Antibody side chains at the surface of a DUF4258 protein

The surface covered by the antibody Fv combined strands, loops and short stretches of helix, with several arginines among its residues. It belonged to a DUF4258 domain-containing protein from Rhodocyclales. Structures and changes in binding were all computational predictions, and none was checked by experiment.

Target sequence: MTPIESFPPSEHQARQWMQEAAEGRRRLLFSLHAEERMQQRKIGRRQIIQVLRTGTVSEPLHQDVRGDWRCNVSGRSAGMRLTVGVVLKQKPDGAWVVVATAFEGE

Starting antibody: VH: QVQLQQSGAELARPGASVKLSCKASGYTSTKSFISWVKQRTGQGLEWIGENHMAGGVEYHNEKFRGKATLTADKSSSTAYVQLSSLTSEDSAVYFCARGGKNIGFLYWGQGTLVTVSA VL: DVLMTQTPLSLPVSLGDQASISCRSSQSLLNDNGETLLEWYLQKPGQSPKLLIYKVSNRASGVPDRFSGSGSGTDFTLKISRVEAEDLGVYYCFQLLGWQDTFGGGTKLEIK

The predicted pose of the binder on its target:
Amino acid sequence: MTPIESFPPSEHQARQWMQEAAEGRRRLLFSLHAEERMQQRKIGRRQIIQVLRTGTVSEPLHQDVRGDWRCNVSGRSAGMRLTVGVVLKQKPDGAWVVVATAFEGE
Amino acid sequence: QVQLQQSGAELARPGASVKLSCKASGYTSTKSFISWVKQRTGQGLEWIGENHMAGGVEYHNEKFRGKATLTADKSSSTAYVQLSSLTSEDSAVYFCARGGKNIGFLYWGQGTLVTVSA
Amino acid sequence: DVLMTQTPLSLPVSLGDQASISCRSSQSLLNDNGETLLEWYLQKPGQSPKLLIYKVSNRASGVPDRFSGSGSGTDFTLKISRVEAEDLGVYYCFQLLGWQDTFGGGTKLEIK
Repeated sequence: MTPIESFPPSEHQARQWMQEAAEGRRRLLFSLHAEERMQQRKIGRRQIIQVLRTGTVSEPLHQDVRGDWRCNVSGRSAGMRLTVGVVLKQKPDGAWVVVATAFEGE
Repeated sequence: QVQLQQSGAELARPGASVKLSCKASGYTSTKSFISWVKQRTGQGLEWIGENHMAGGVEYHNEKFRGKATLTADKSSSTAYVQLSSLTSEDSAVYFCARGGKNIGFLYWGQGTLVTVSA
Repeated sequence: DVLMTQTPLSLPVSLGDQASISCRSSQSLLNDNGETLLEWYLQKPGQSPKLLIYKVSNRASGVPDRFSGSGSGTDFTLKISRVEAEDLGVYYCFQLLGWQDTFGGGTKLEIK
């Protein structure tokens, strides 16, 4: 528990937020684009959640052209090497973790 | 295009440690996992484990937990396996490899021979 | 652990023969997405292994069409329709579905 969350987070905080989201202690959302990619690439929600829980930041936290804070997390789940693109959204009840895309890494 | 260049042969005494390297090149090599595979002379292949080049996460064959430690240095695009408490059973060729989409090992290093002798 | 069992351990052939290598897994290699995660590798003497087949039946780039893979569930076969000298070496099946990846024990394809 933290009394006040700074935004944007440090990479350590971002990693912690993704773990919290994977464990159900923080809001986790899947964008329509992510759901489409998951279906096309045959990636399950459980695989995504496992990568959020135990993976590593593989593309550092950065701000995109729309001002959204993004990073990639990579890990392995059920025989698949996965990269999950994440957007962090500042909200009144705390930051939300949004799965923006997912694809098989090498 | 993609190349995995491994360090040279190692000669070690029982009880020592060695650290083998695998340098990746050819494009965005820092965004991949690097796997390690052991092969004793005249024997089959054993998967040791893999880790991501960004570091921080490592997947192991439980047989090698405590024996092999996988690390990476993102700035040099190099993966490492450190073998500890060496015995004659550790004498083998050690390969590094990188996967592809739904492919375990698409690109392979040339192998590094480790010889453990008293 | 998923146990991978290859037979035979050694397969002597004459050039031009058909060769058939069996691989069996202790559990299904079918994932939740309907894909079966079974590969075949060839290791020639003194060389690194090389991918031949992925997802049971897909030939890797540059692999001649005399190589074919088949099977489902737990029972898989690699066939070479007409063995050539360059095909000699040790063949390994490999599963990447389980918690830990595992190789089969290998099948040595050699001249009679």

Numbering ran sequentially along each chain, with antibody residues marked VH or VL. Each variant was built from and compared with the parent sequence, the best design up to that point.

With VH p.Gly104Gln in CDR-H3, the design ranked lower. The glycine backbone had hydrogen-bonded to target Arg81, and the variant could not be placed reliably on the target. A side chain may have crowded this close approach.

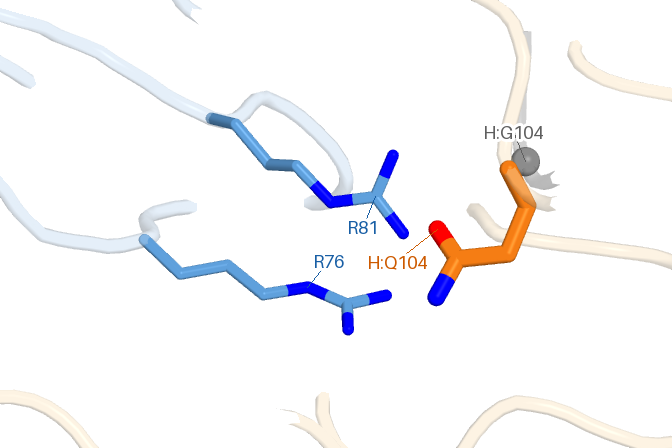
VH p.Gly104Gln is overlaid on the parent pose near target Arg76 and Arg81, with the old side chain gray, the new one orange and target residues blue. Throughout, dashed lines are the polar contacts of just the one model drawn; the text follows the consensus of the predictions, so the two can differ.

VH p.Phe33Pro, in CDR-H1, lowered predicted affinity. The phenyl ring had rested against target Gly75 and Arg81. No dependable binding geometry emerged with proline, which probably offered too little surface and also constrained the backbone.

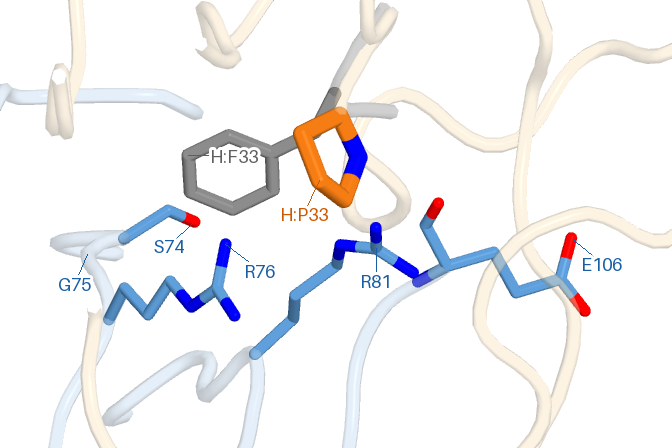
VH p.Phe33Pro is overlaid on the parent pose near target Gly75 and Arg81.

VH p.His52Ser and p.Gly56Ser, made together in CDR-H2, gave a design expected to be a weaker binder. VH His52 had contacted target Thr56, Ser58 and Ser74, while VH Gly56 only grazed target Thr56. The new complex was uncertain, and the two effects could not be separated.

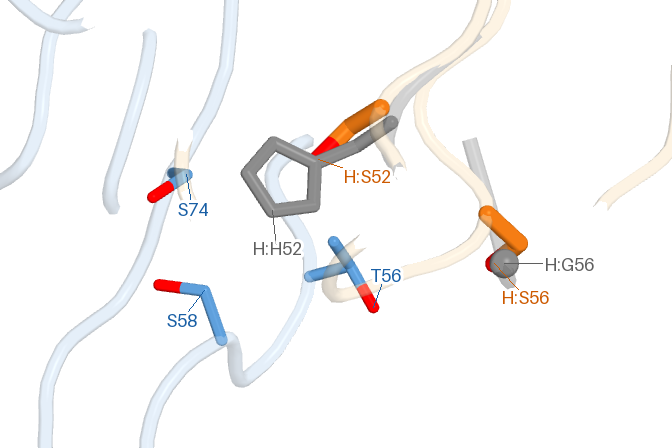
VH p.His52Ser and p.Gly56Ser are overlaid on the parent pose beside target Thr56, Ser58 and Ser74.

Combining VH p.His52Ile with VH p.Lys101Met in CDR-H3 left the ranking about the same. Isoleucine kept the contacts with target Thr56 and Ser74 but lost Ser58. Whereas lysine had only brushed target Glu104, methionine lay against Ile43, Met80, Leu82 and Glu104 and formed a backbone hydrogen bond with Arg81. Nearby, VH Asn102 lost its hold on target Glu104. Gains and losses may have cancelled, and the parent sequence was retained.

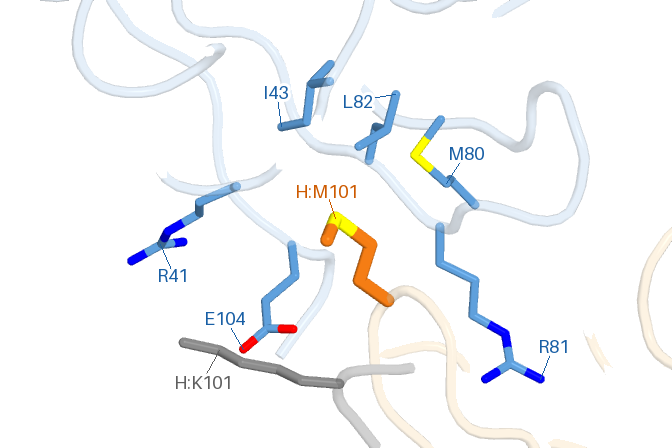
VH p.Lys101Met is shown among target Ile43, Met80, Arg81, Leu82 and Glu104.

The modelled interface deteriorated with VH p.Tyr27Phe and p.Tyr59Phe. VH Tyr27 in CDR-H1 had hydrogen-bonded to target Glu106, and VH Tyr59 in CDR-H2 to the backbone of target Arg76. Phenylalanine lacks the tyrosine hydroxyl, which could explain why no reliable pose was found, though either substitution might have been responsible.

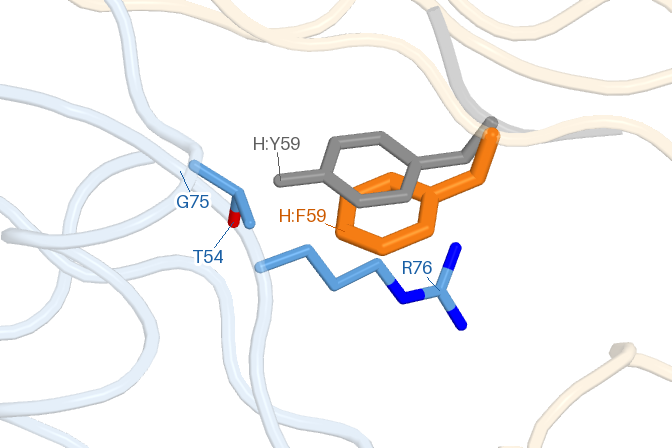
VH p.Tyr59Phe is overlaid on the parent pose near target Gly75 and Arg76.

VH p.Gly55Asn, in CDR-H2, ranked lower. The glycine backbone had hydrogen-bonded to target Thr56, and the variant's placement was unclear. The loop may have needed glycine's small size or conformational freedom.

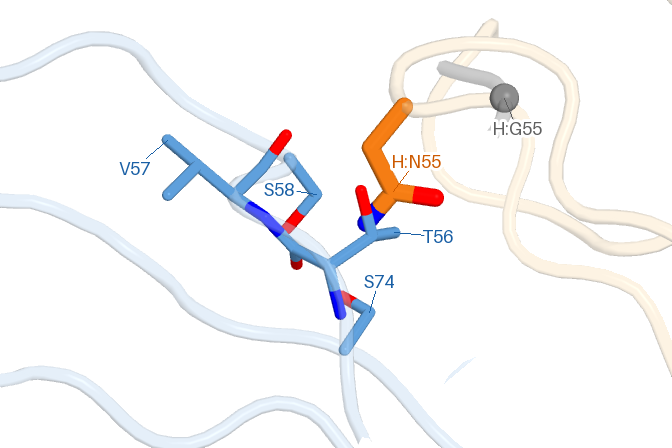
VH p.Gly55Asn is overlaid on the parent pose near target Thr56, Val57 and Ser58.

VH p.Arg98Ser, at the base of CDR-H3, weakened the modelled interaction. Arginine had formed a salt bridge with target Glu106, which short, neutral serine could not reproduce. Without a trustworthy pose, that loss could not be distinguished from an effect on the loop's shape.

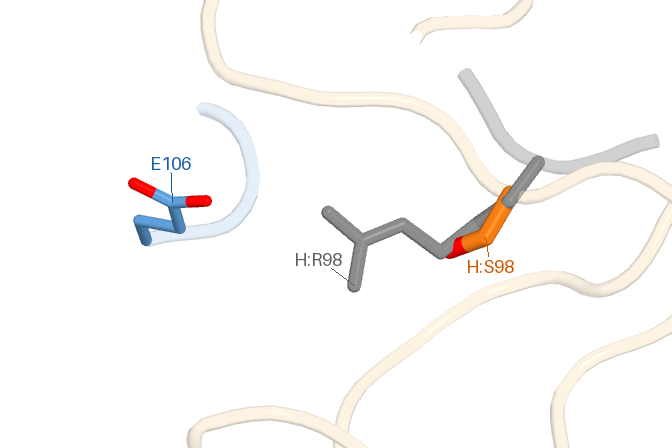
VH p.Arg98Ser is shown with target Glu106.

Predicted affinity was lower with VH p.Phe33Leu, and the binding geometry was unresolved. Leucine was still hydrophobic, but it presumably could not replace a flat aromatic face against target Gly75 and Arg81.

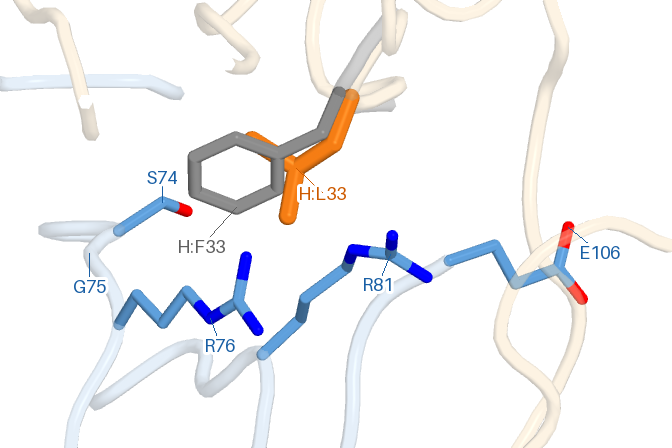
VH p.Phe33Leu is overlaid on the parent pose near target Gly75 and Arg81.

With VH p.Lys101Met alone, the modelled interface improved. In place of lysine's marginal contact with target Glu104, methionine nestled against Ile43, Met80, Phe103 and Glu104. Its backbone hydrogen-bonded to that of target Arg81, and VH Gly100 also gained a bond to that arginine. A flexible, uncharged side chain apparently suited this largely nonpolar patch, enough to outweigh losses that included the salt bridge from VH Arg98 to target Glu106. The result also suggested that VH p.His52Ile had offset this benefit in the earlier pair. This variant became the parent sequence.

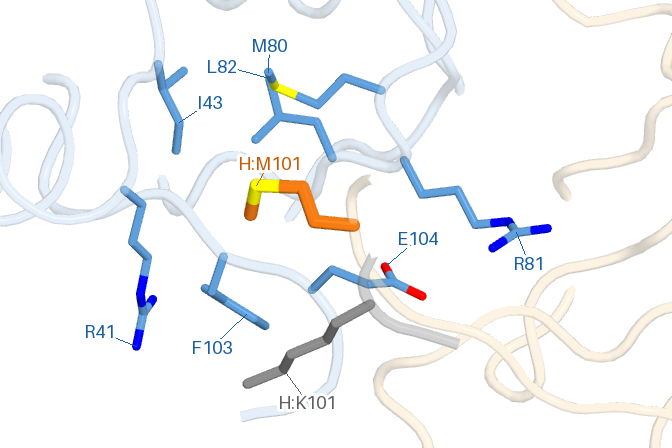
VH p.Lys101Met is shown among target Ile43, Met80, Arg81, Phe103 and Glu104.

VL p.Leu37Phe in CDR-L1, together with VL p.Trp99Asp in CDR-L3, raised predicted affinity. Phenylalanine kept leucine's contact with target Gly79 and extended to Met80. Tryptophan had only skimmed target Arg76, and aspartate made no lasting contact. Elsewhere, VL Asn33 gained a hydrogen bond to target Gln47, while VH Met101 lost touch with target Ile43. Broader nonpolar packing or added negative charge near a basic surface might have helped, but neither substitution was tested alone. Both were carried forward.

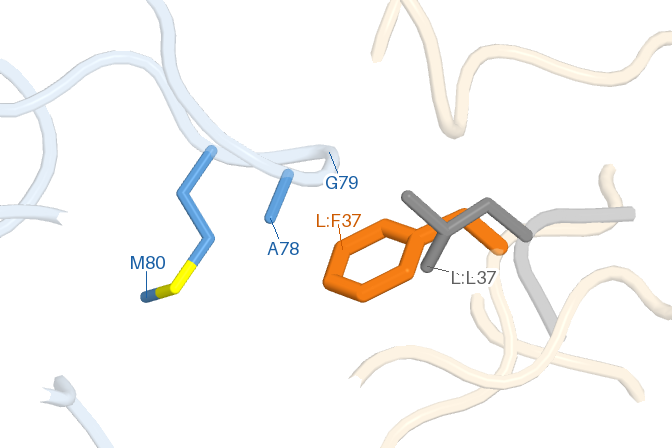
VL p.Leu37Phe is shown beside target Ala78, Gly79 and Met80.

VH p.Phe33Tyr was expected to be a much weaker binder, and its placement was unreliable. It added only a hydroxyl to the ring that had lain against target Gly75 and Arg81. Taken with proline and leucine, this suggested a snug site that suited an aromatic ring but could not accommodate a polar tip.

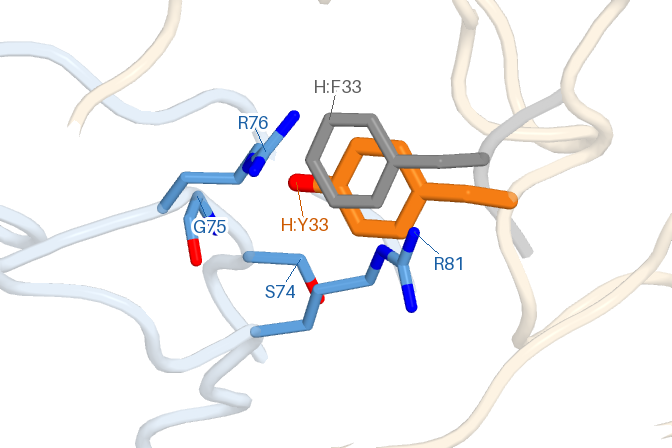
VH p.Phe33Tyr is shown with target Ser74, Gly75, Arg76 and Arg81.

VH p.His52Asn ranked far lower. In this parent sequence histidine contacted target Thr56, whereas the variant yielded no credible complex. Asparagine can mimic some of histidine's hydrogen bonding, so the ring's bulk and shape may have mattered more than polarity.

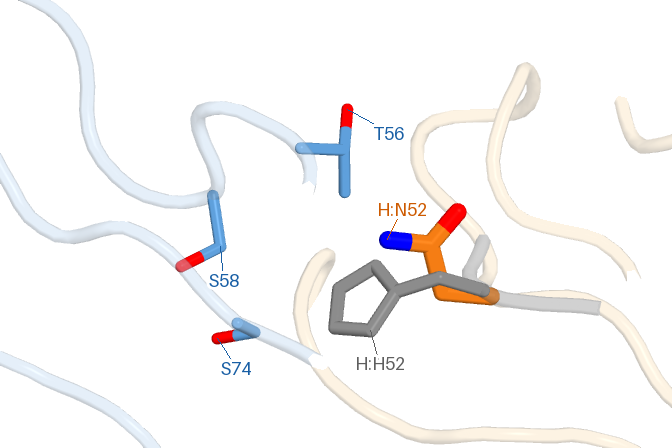
VH p.His52Asn is overlaid on the parent pose near target Thr56, Ser58 and Ser74.

The modelled interaction became weaker with VH p.Tyr59Ile. Isoleucine still touched target Arg76, but the hydrogen bond to its backbone disappeared, and new contacts elsewhere with target Glu104 and Glu106 did not compensate. Like the earlier pair containing phenylalanine here, this was consistent with a useful role for the hydroxyl.

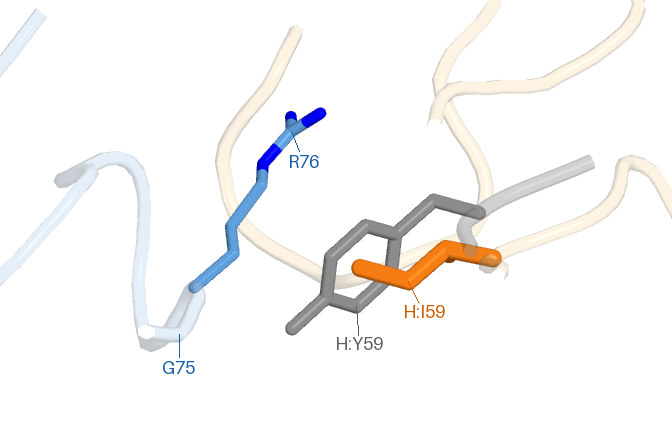
VH p.Tyr59Ile is shown beside target Gly75 and Arg76.

Predicted affinity fell sharply with VH p.Gly55Arg. The parent's backbone hydrogen bond to target Thr56 gave way to an uncertain pose. Since asparagine had also fared poorly, the likely difficulty was having a sizeable side chain here, regardless of charge.

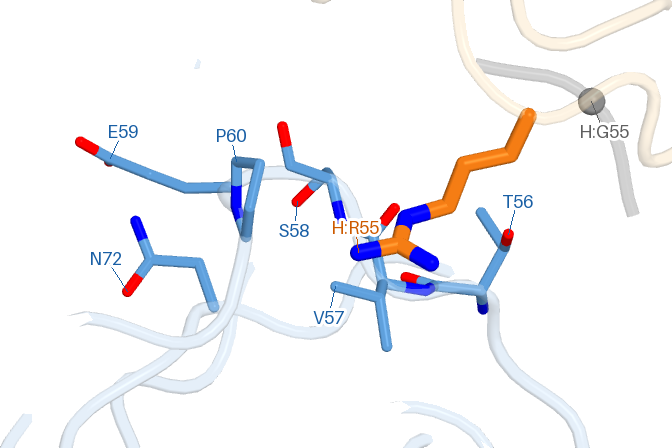
VH p.Gly55Arg is overlaid on the parent pose near target Thr56, Ser58 and Glu59.

VH p.Asn102Lys, in CDR-H3, strengthened the modelled interaction. Asparagine had made a backbone hydrogen bond with target Glu104; lysine instead bonded to the backbone of Arg41 and lay along Met80. Its length probably let it combine a nonpolar contact with a more distant polar one. VH Met101 gained contact with target Leu82, although the VH Gly55 bond to target Thr56 and a salt bridge from VL Glu35 to target Lys42 were lost. This variant became the parent sequence.

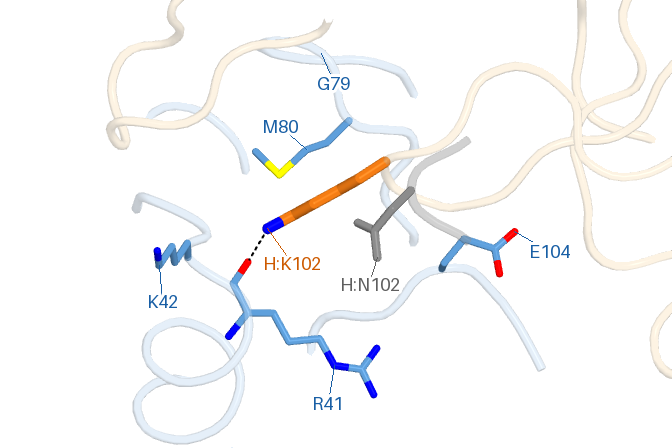
VH p.Asn102Lys is shown with target Arg41, Met80 and Glu104.

With VH p.Gly104Asn, the modelled interface deteriorated greatly, and no convincing pose remained. As with glutamine, a side chain probably disturbed the loop where the glycine backbone had bonded to target Arg81.

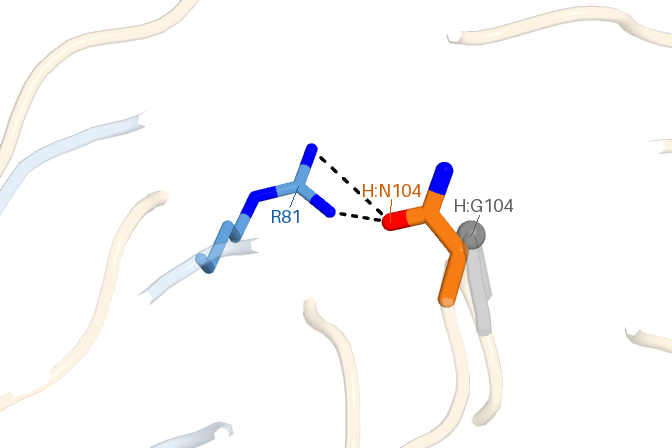
VH p.Gly104Asn is shown with target Arg81.

The best design overall carried VH p.Lys101Met and p.Asn102Lys with VL p.Leu37Phe and p.Trp99Asp. It ranked far higher than the starting antibody, and its interface was predicted with moderate confidence.

Final antibody: VH: QVQLQQSGAELARPGASVKLSCKASGYTSTKSFISWVKQRTGQGLEWIGENHMAGGVEYHNEKFRGKATLTADKSSSTAYVQLSSLTSEDSAVYFCARGGMKIGFLYWGQGTLVTVSA VL: DVLMTQTPLSLPVSLGDQASISCRSSQSLLNDNGETFLEWYLQKPGQSPKLLIYKVSNRASGVPDRFSGSGSGTDFTLKISRVEAEDLGVYYCFQLLGDQDTFGGGTKLEIK

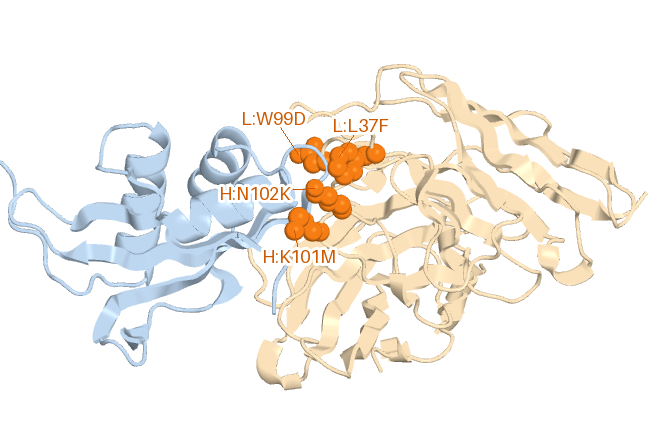
The whole final complex is shown with the target pale blue, the antibody pale orange and side chains that differ from the start as orange spheres.

Overall, the predictions favored an interface built around target Arg76 and Arg81. VH Glu50 formed salt bridges with both, and VL Asp101 with Arg76, though neither acidic residue was varied. The CDR-H3 backbone hydrogen-bonded to target Arg81, VH Phe33 supplied an aromatic face beside it, and VH Tyr59 bonded to the backbone of target Arg76. Around target Met80, the predictions favored flexible, nonpolar methionine at VH 101 and a long hydrogen-bond donor, lysine, at VH 102. Phenylalanine at VL 37 and aspartate at VL 99 were supported only as a pair.

The changes to avoid, on these predictions, were adding side chains at VH Gly55 or Gly104, replacing the rings of VH His52 or Tyr59, and altering VH Phe33 even by a hydroxyl. VH Arg98 was also better kept, although its salt bridge did not persist in the final model.